The target is the nucleotide exchange factor GrpE from unclassified Acidobacteriota.

Target sequence: MDLDEAYKKLAERQREVEEKLRELAALADEVATAQHQFRRVEMDKFEELNQALEAALEDYARARRRFGEALQGE

Starting antibody Fv, numbered sequentially along each chain: VH: EVQLQQSGAELVKPGASVKLSCKASGYTSTESFIHWVKQRPGRGLEWIGRILPEVIFIKYNLKFKSKATLTVDKPSSTAYMQLSSLTSEDSAVYYCARGPAFGPPSLEYWGQGTTLTVSS VL: QAVVTQESALTTSPGETVTLTCRSSTGAVNTDYDANWVQEKPRHLFTGLIGGTSNRVPGVPARFSGSLIGNKAALTITGAQTEDEAIYFCALVLSGVYVFGGGTKLTVL

All structures and binding effects here are computed predictions, not measurements.

What happens with heavy-chain Phe57Tyr in CDR-H2 and light-chain Leu94Tyr in CDR-L3?

Prediction: The pair is beneficial and becomes the template, the design on which further mutations are made. Heavy-chain Tyr57 keeps the ring's packing against target Leu53, Glu54 and Leu57 but leaves Asn50. Heavy-chain Arg50 loses its salt bridge to target Glu54, and heavy-chain Gly103 switches its backbone hydrogen bond from target Arg64 to Tyr60. Light-chain position 94 has no stable contact either way, and the contacts do not clearly explain the gain.

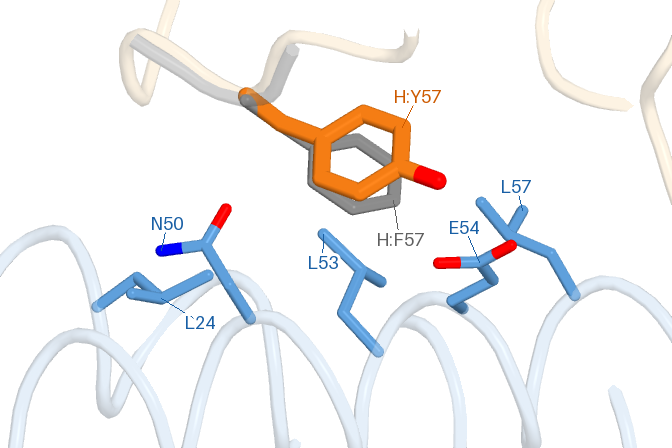
Heavy-chain Phe57Tyr (old side chain gray, new orange) with target Asn50, Leu53, Glu54 and Leu57 (blue). Here and below, any dashes link polar atoms that lie close in one sampled model; the text goes by what most predictions agree on, which may be fewer bonds.

What does light-chain Asp34Phe do in CDR-L1?

Prediction: It is severely damaging. The aspartate forms salt bridges with target Arg64 and Arg65, whereas the variant cannot be placed reliably. A bulky, uncharged ring probably suits this positive patch poorly.

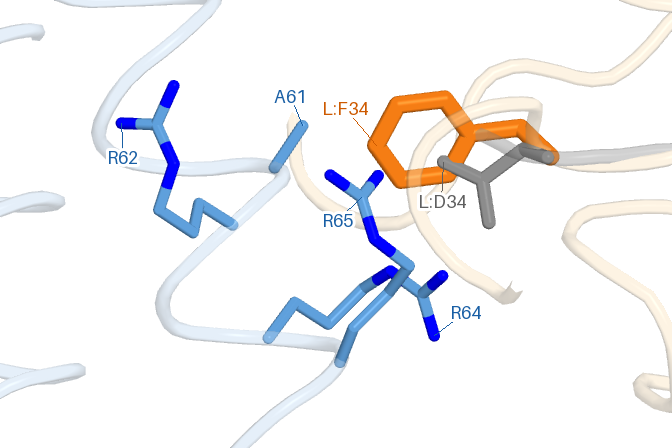
Light-chain Asp34Phe overlaid on the template's pose, with target Arg64 and Arg65.

How do heavy-chain Phe102Arg in CDR-H3 and light-chain Thr31Asp in CDR-L1 fare?

Prediction: They come out far behind, with no dependable binding geometry. In the template, heavy-chain Phe102 lies against target Gln14, Val17, Glu18, Leu21 and Tyr60, and light-chain Thr31 makes a backbone hydrogen bond to target Arg65. Burying arginine among hydrophobic residues could be costly, as could placing aspartate near target Glu69.

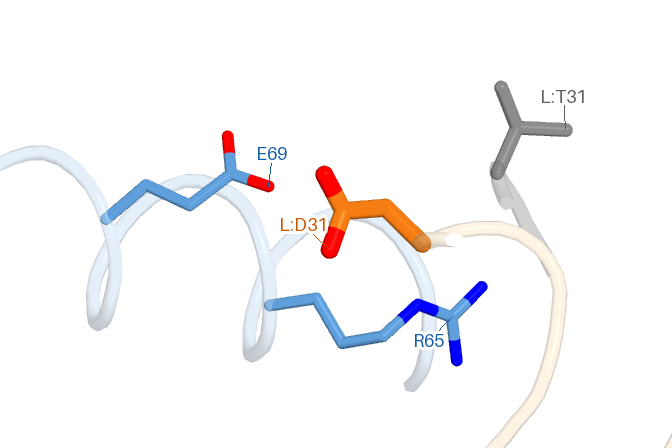
Light-chain Thr31Asp overlaid on the template's pose, with target Arg65 and Glu69.

What about heavy-chain Pro105Lys in CDR-H3 with light-chain Tyr33Met in CDR-L1?

Prediction: The modelled interaction gets weaker. The proline and tyrosine only graze target Arg64 and Arg65, respectively. The lysine gains a salt bridge to target Glu58, while the methionine finds no lasting contact. Light-chain Asp34 loses its bridge to target Arg64, and light-chain Thr31 its bond to target Arg65, which may outweigh the new charge pair.

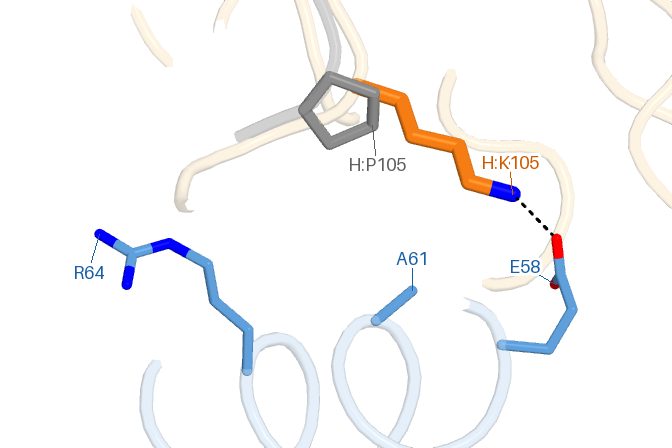
Heavy-chain Pro105Lys with target Glu58, Ala61 and Arg64.

What follows from heavy-chain Ile56Ser in CDR-H2 and Ala101Leu in CDR-H3?

Prediction: The pair is advantageous and joins the template. Serine gives up faint contacts with target Phe46 and Asn50. Leucine brushes target Leu57 and Tyr60, as alanine does, and also reaches Leu21. Better filling of this hydrophobic patch may offset the loss of the bridge from light-chain Asp34 to target Arg64, but neither mutation is tested alone.

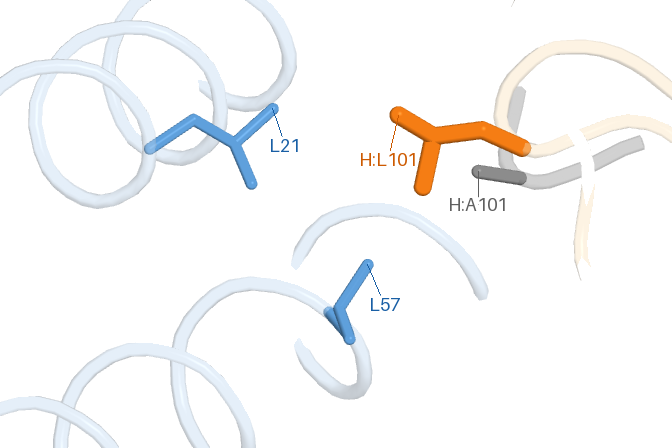
Heavy-chain Ala101Leu with target Leu21 and Leu57.

What if heavy-chain Tyr57Leu accompanies the heavy-chain reversal Leu101Ala?

Prediction: The combination is strongly deleterious, and no convincing complex emerges. It removes the ring resting on target Leu53, Glu54 and Leu57 and shortens the side chain that reaches target Leu21. Reduced hydrophobic coverage at either site may be responsible.

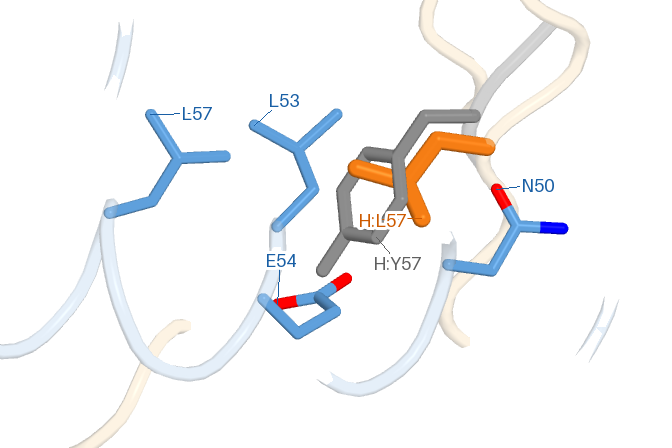
Heavy-chain Tyr57Leu with target Leu53, Glu54 and Leu57.

How does the design respond to light-chain Asp32Val in CDR-L1 and Ser54Gln in CDR-L2?

Prediction: It falls far behind, and its placement becomes uncertain. The aspartate only skims target Arg65 and the serine has no persistent partner, so direct contacts do not explain so large a drop.

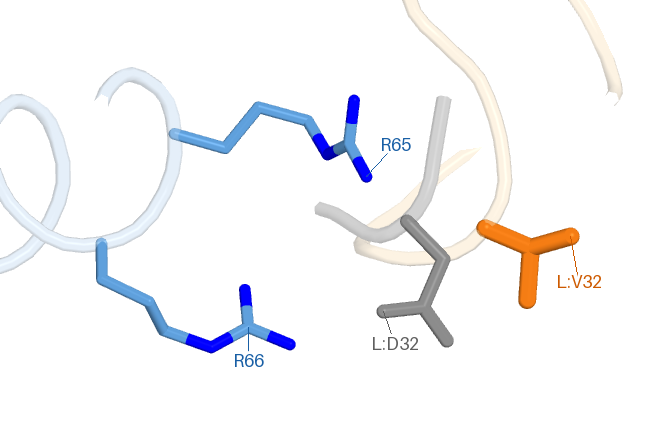
Light-chain Asp32Val overlaid on the template's pose, with target Arg65 and Arg66.

What does the heavy-chain reversal Tyr57Phe do alone?

Prediction: The modelled interaction gets stronger, making this the new template. The ring still covers target Leu53, Glu54 and Leu57. Salt bridges return from heavy-chain Arg50 to target Glu54 and from light-chain Asp34 to target Arg64, although heavy-chain Val55 and Pro104 lose packing on target Leu21 and Arg64, respectively. The hydroxyl may have disturbed the pairing around target Glu54. This hints that light-chain Leu94Tyr drives the first trial's gain, though the background has since changed.

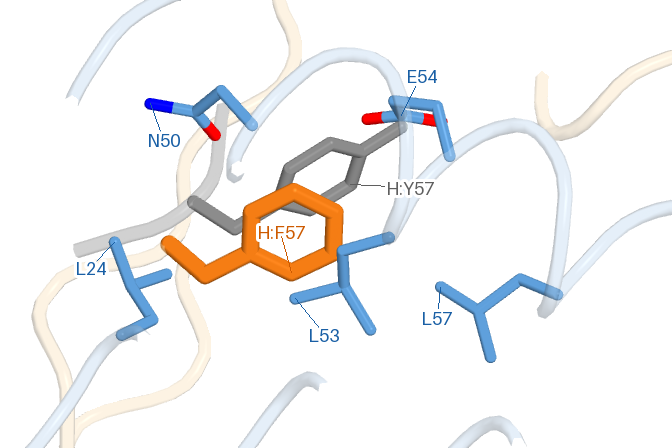
Heavy-chain Tyr57Phe with target Leu53, Glu54 and Leu57.

What comes of heavy-chain Glu108Arg in CDR-H3 with light-chain Thr31Arg?

Prediction: The pair is neutral, so the template stays. Heavy-chain position 108 has no regular target contact with either charge. Light-chain Thr31 hydrogen-bonds to target Arg65 and Glu69, while arginine merely brushes them, with no evident net cost.

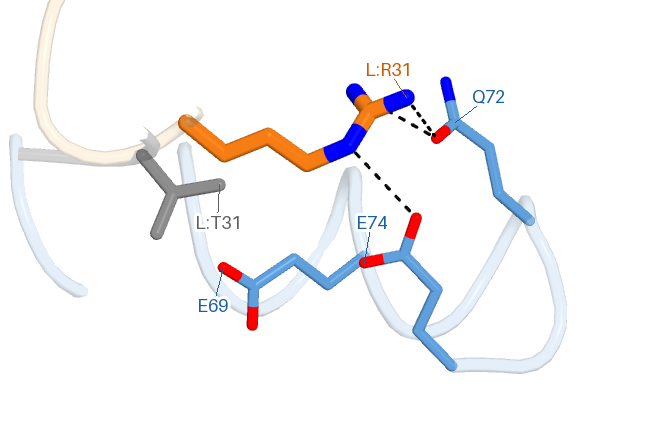
Light-chain Thr31Arg with target Glu69, Gln72 and Glu74.

And light-chain Thr31Arg by itself?

Prediction: It is tolerated, without a gain, and is not kept. Here arginine retains the backbone bond to target Arg65 and forms a salt bridge with Glu69, but also lies against target Arg66. Attraction and repulsion may roughly cancel.

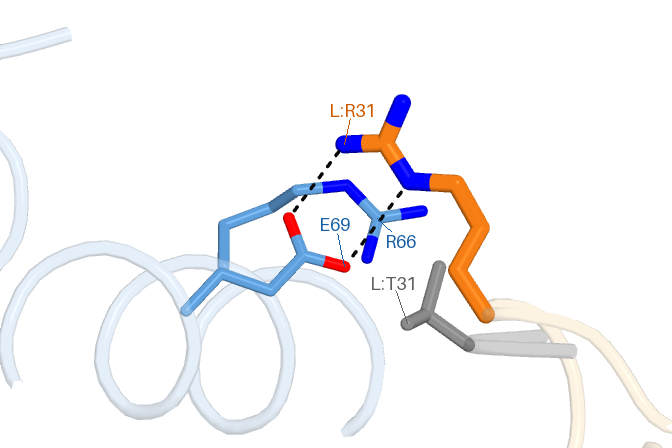
Light-chain Thr31Arg with target Arg66 and Glu69.

How do heavy-chain Leu52Gln in CDR-H2 and Phe102Met compare with the template?

Prediction: They come out behind. Glutamine loses leucine's slight contact with target Leu21. Methionine keeps the packing on target Gln14, Val17 and Tyr60 but misses Glu18. A flexible chain may cover this surface less well than a flat ring, though either mutation could carry the cost.

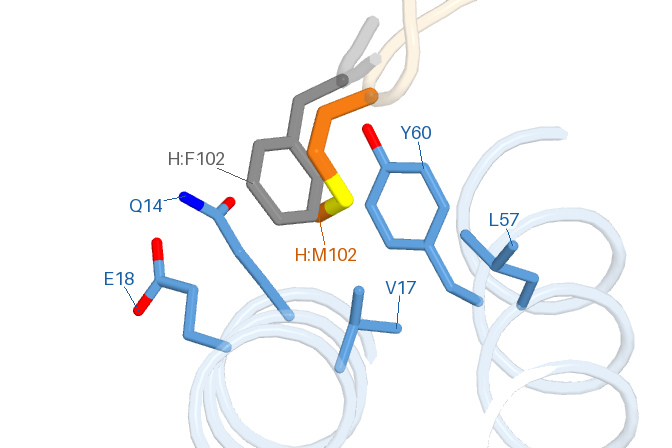
Heavy-chain Phe102Met with target Gln14, Val17, Glu18 and Tyr60.

What is the effect of heavy-chain Gly103Ser in CDR-H3 with light-chain Gly52His in CDR-L2?

Prediction: The pair is deleterious. Histidine settles against target Ala61 and Arg64, where glycine only grazes Arg64, and the backbone bond to target Tyr60 passes from heavy-chain position 103 to Phe102. However, light-chain Thr31 loses target Glu69, and light-chain Asp34 its bridge to target Arg64. The added bulk may shift the loops away from these polar partners.

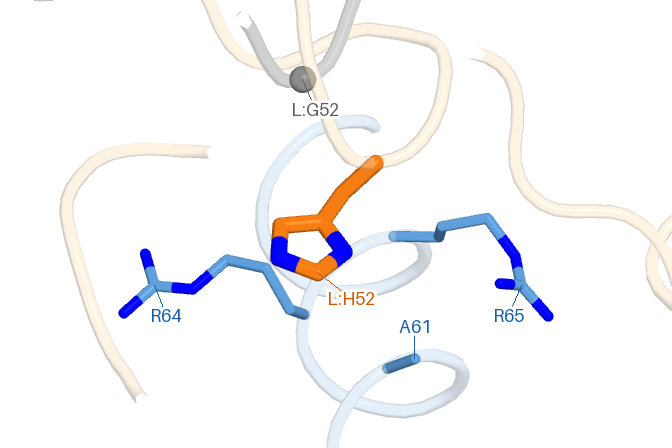
Light-chain Gly52His with target Ala61, Arg64 and Arg65.

What happens with light-chain Asp32His in CDR-L1 and Ser95Lys in CDR-L3?

Prediction: The result is neutral, and the template is unchanged. Before and after, these positions only skim target Arg65 and Glu58, respectively, and the lysine forms no salt bridge. A negative charge at light-chain position 32 therefore seems dispensable.

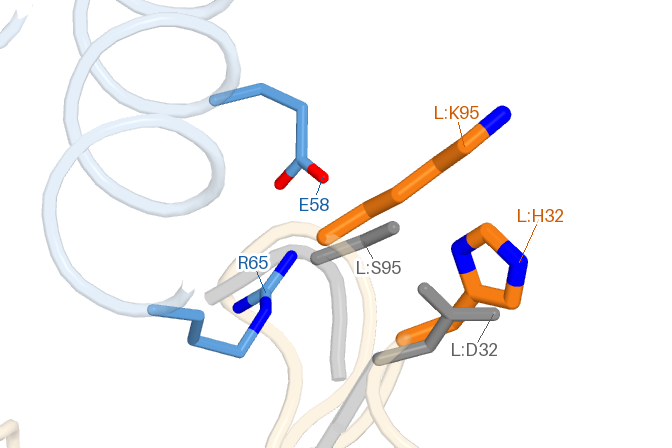
Light-chain Asp32His and Ser95Lys with target Glu58 and Arg65.

Where do heavy-chain Phe102Leu and light-chain Tyr33His leave the design?

Prediction: The modelled interaction weakens. Like methionine, leucine holds target Gln14, Val17 and Tyr60 but not Glu18. Histidine loses tyrosine's faint contact with target Arg65, which gains a bridge to light-chain Asp32 but loses its bond to light-chain Thr31 and its packing with light-chain Asp34. Either mutation could explain the decline.

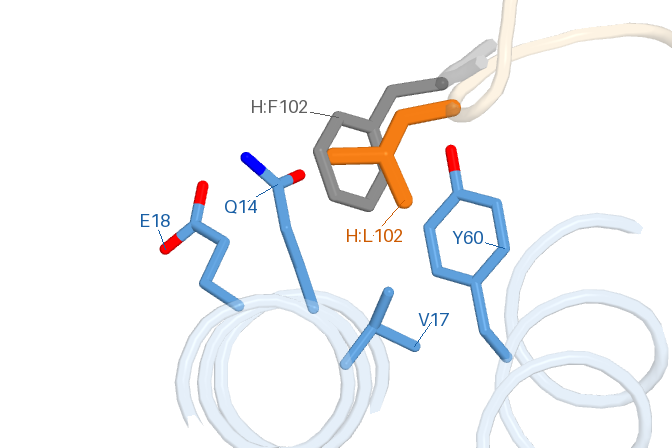
Heavy-chain Phe102Leu with target Gln14, Val17, Glu18 and Tyr60.

What about light-chain Thr31Ser with light-chain Ser95Pro?

Prediction: The pair is tolerated but comes out level and is not adopted. Serine keeps a hydroxyl and the hydrogen bond to target Glu69, though not the packing there or the backbone bond to Arg65. Position 95 still just grazes target Glu58. New links from light-chain Asp32 to target Arg65 and from heavy-chain Gly103 to target Arg64 may compensate.

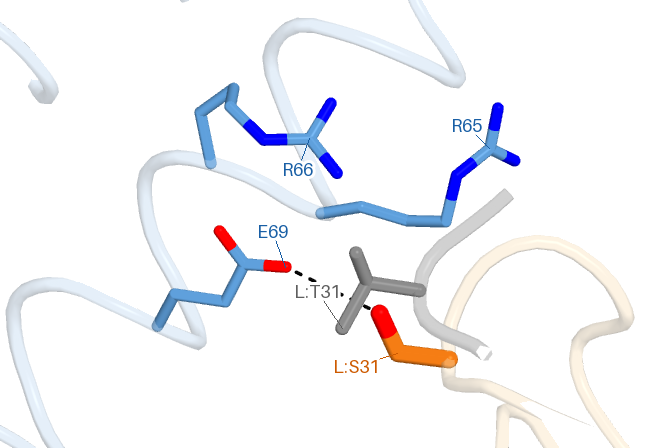
Light-chain Thr31Ser with target Arg65, Arg66 and Glu69.

How do heavy-chain Val55Met and Phe57Arg, both in CDR-H2, fare?

Prediction: They are highly damaging, leaving no trustworthy bound arrangement. In the template, the valine sits against target Leu24 and Ala25, and the phenylalanine against target Leu53, Glu54 and Leu57. Methionine may crowd the first site, and arginine probably matches the leucines poorly despite the nearby glutamate.

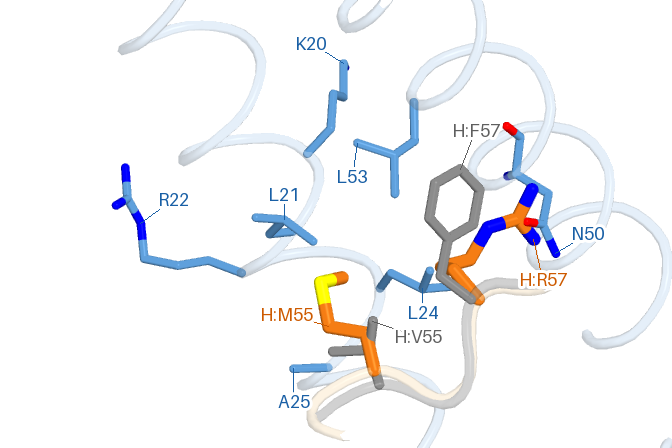
Heavy-chain Val55Met and Phe57Arg overlaid on the template's pose, with target Leu21, Leu24, Ala25 and Leu53.

Which design comes out best overall?

The template produced by heavy-chain Tyr57Phe finishes far ahead of the start in the prediction, with moderate confidence in its modelled interface. It differs from the start by heavy-chain Ile56Ser and Ala101Leu and light-chain Leu94Tyr.

Its sequence: VH: EVQLQQSGAELVKPGASVKLSCKASGYTSTESFIHWVKQRPGRGLEWIGRILPEVSFIKYNLKFKSKATLTVDKPSSTAYMQLSSLTSEDSAVYYCARGPLFGPPSLEYWGQGTTLTVSS VL: QAVVTQESALTTSPGETVTLTCRSSTGAVNTDYDANWVQEKPRHLFTGLIGGTSNRVPGVPARFSGSLIGNKAALTITGAQTEDEAIYFCALVYSGVYVFGGGTKLTVL

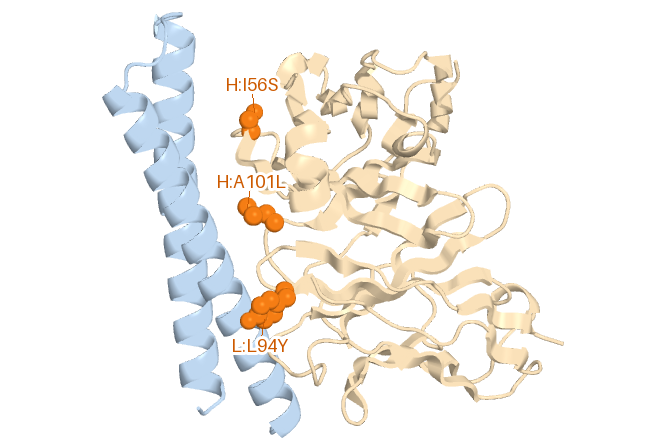
The final complex, with the target pale blue, the binder pale orange and side chains that differ from the start as orange spheres.

What does this target want from a binder?

The predictions favor hydrophobic heavy-chain residues across the target's helices: Phe57 on target Leu53 and Leu57, Phe33 and Leu101 on target Leu57, a compact Val55 on target Leu24 and Ala25, and Phe102 on target Gln14, Val17, Glu18 and Tyr60. Heavy-chain Gly103 adds a backbone bond to target Tyr60.

They also favor complementary charges, with heavy-chain Arg50 and Lys59 at target Glu54, and light-chain Asp34 at target Arg64 and Arg65. Light-chain position 31, facing target Glu69, accepts threonine, serine or arginine.

The clearest things to avoid are phenylalanine in place of light-chain Asp34 and tyrosine in place of heavy-chain Phe57. Paired mutations also argue, less directly, against removing the rings at heavy-chain positions 57 and 102, replacing light-chain Tyr33, or enlarging the glycines near target Arg64.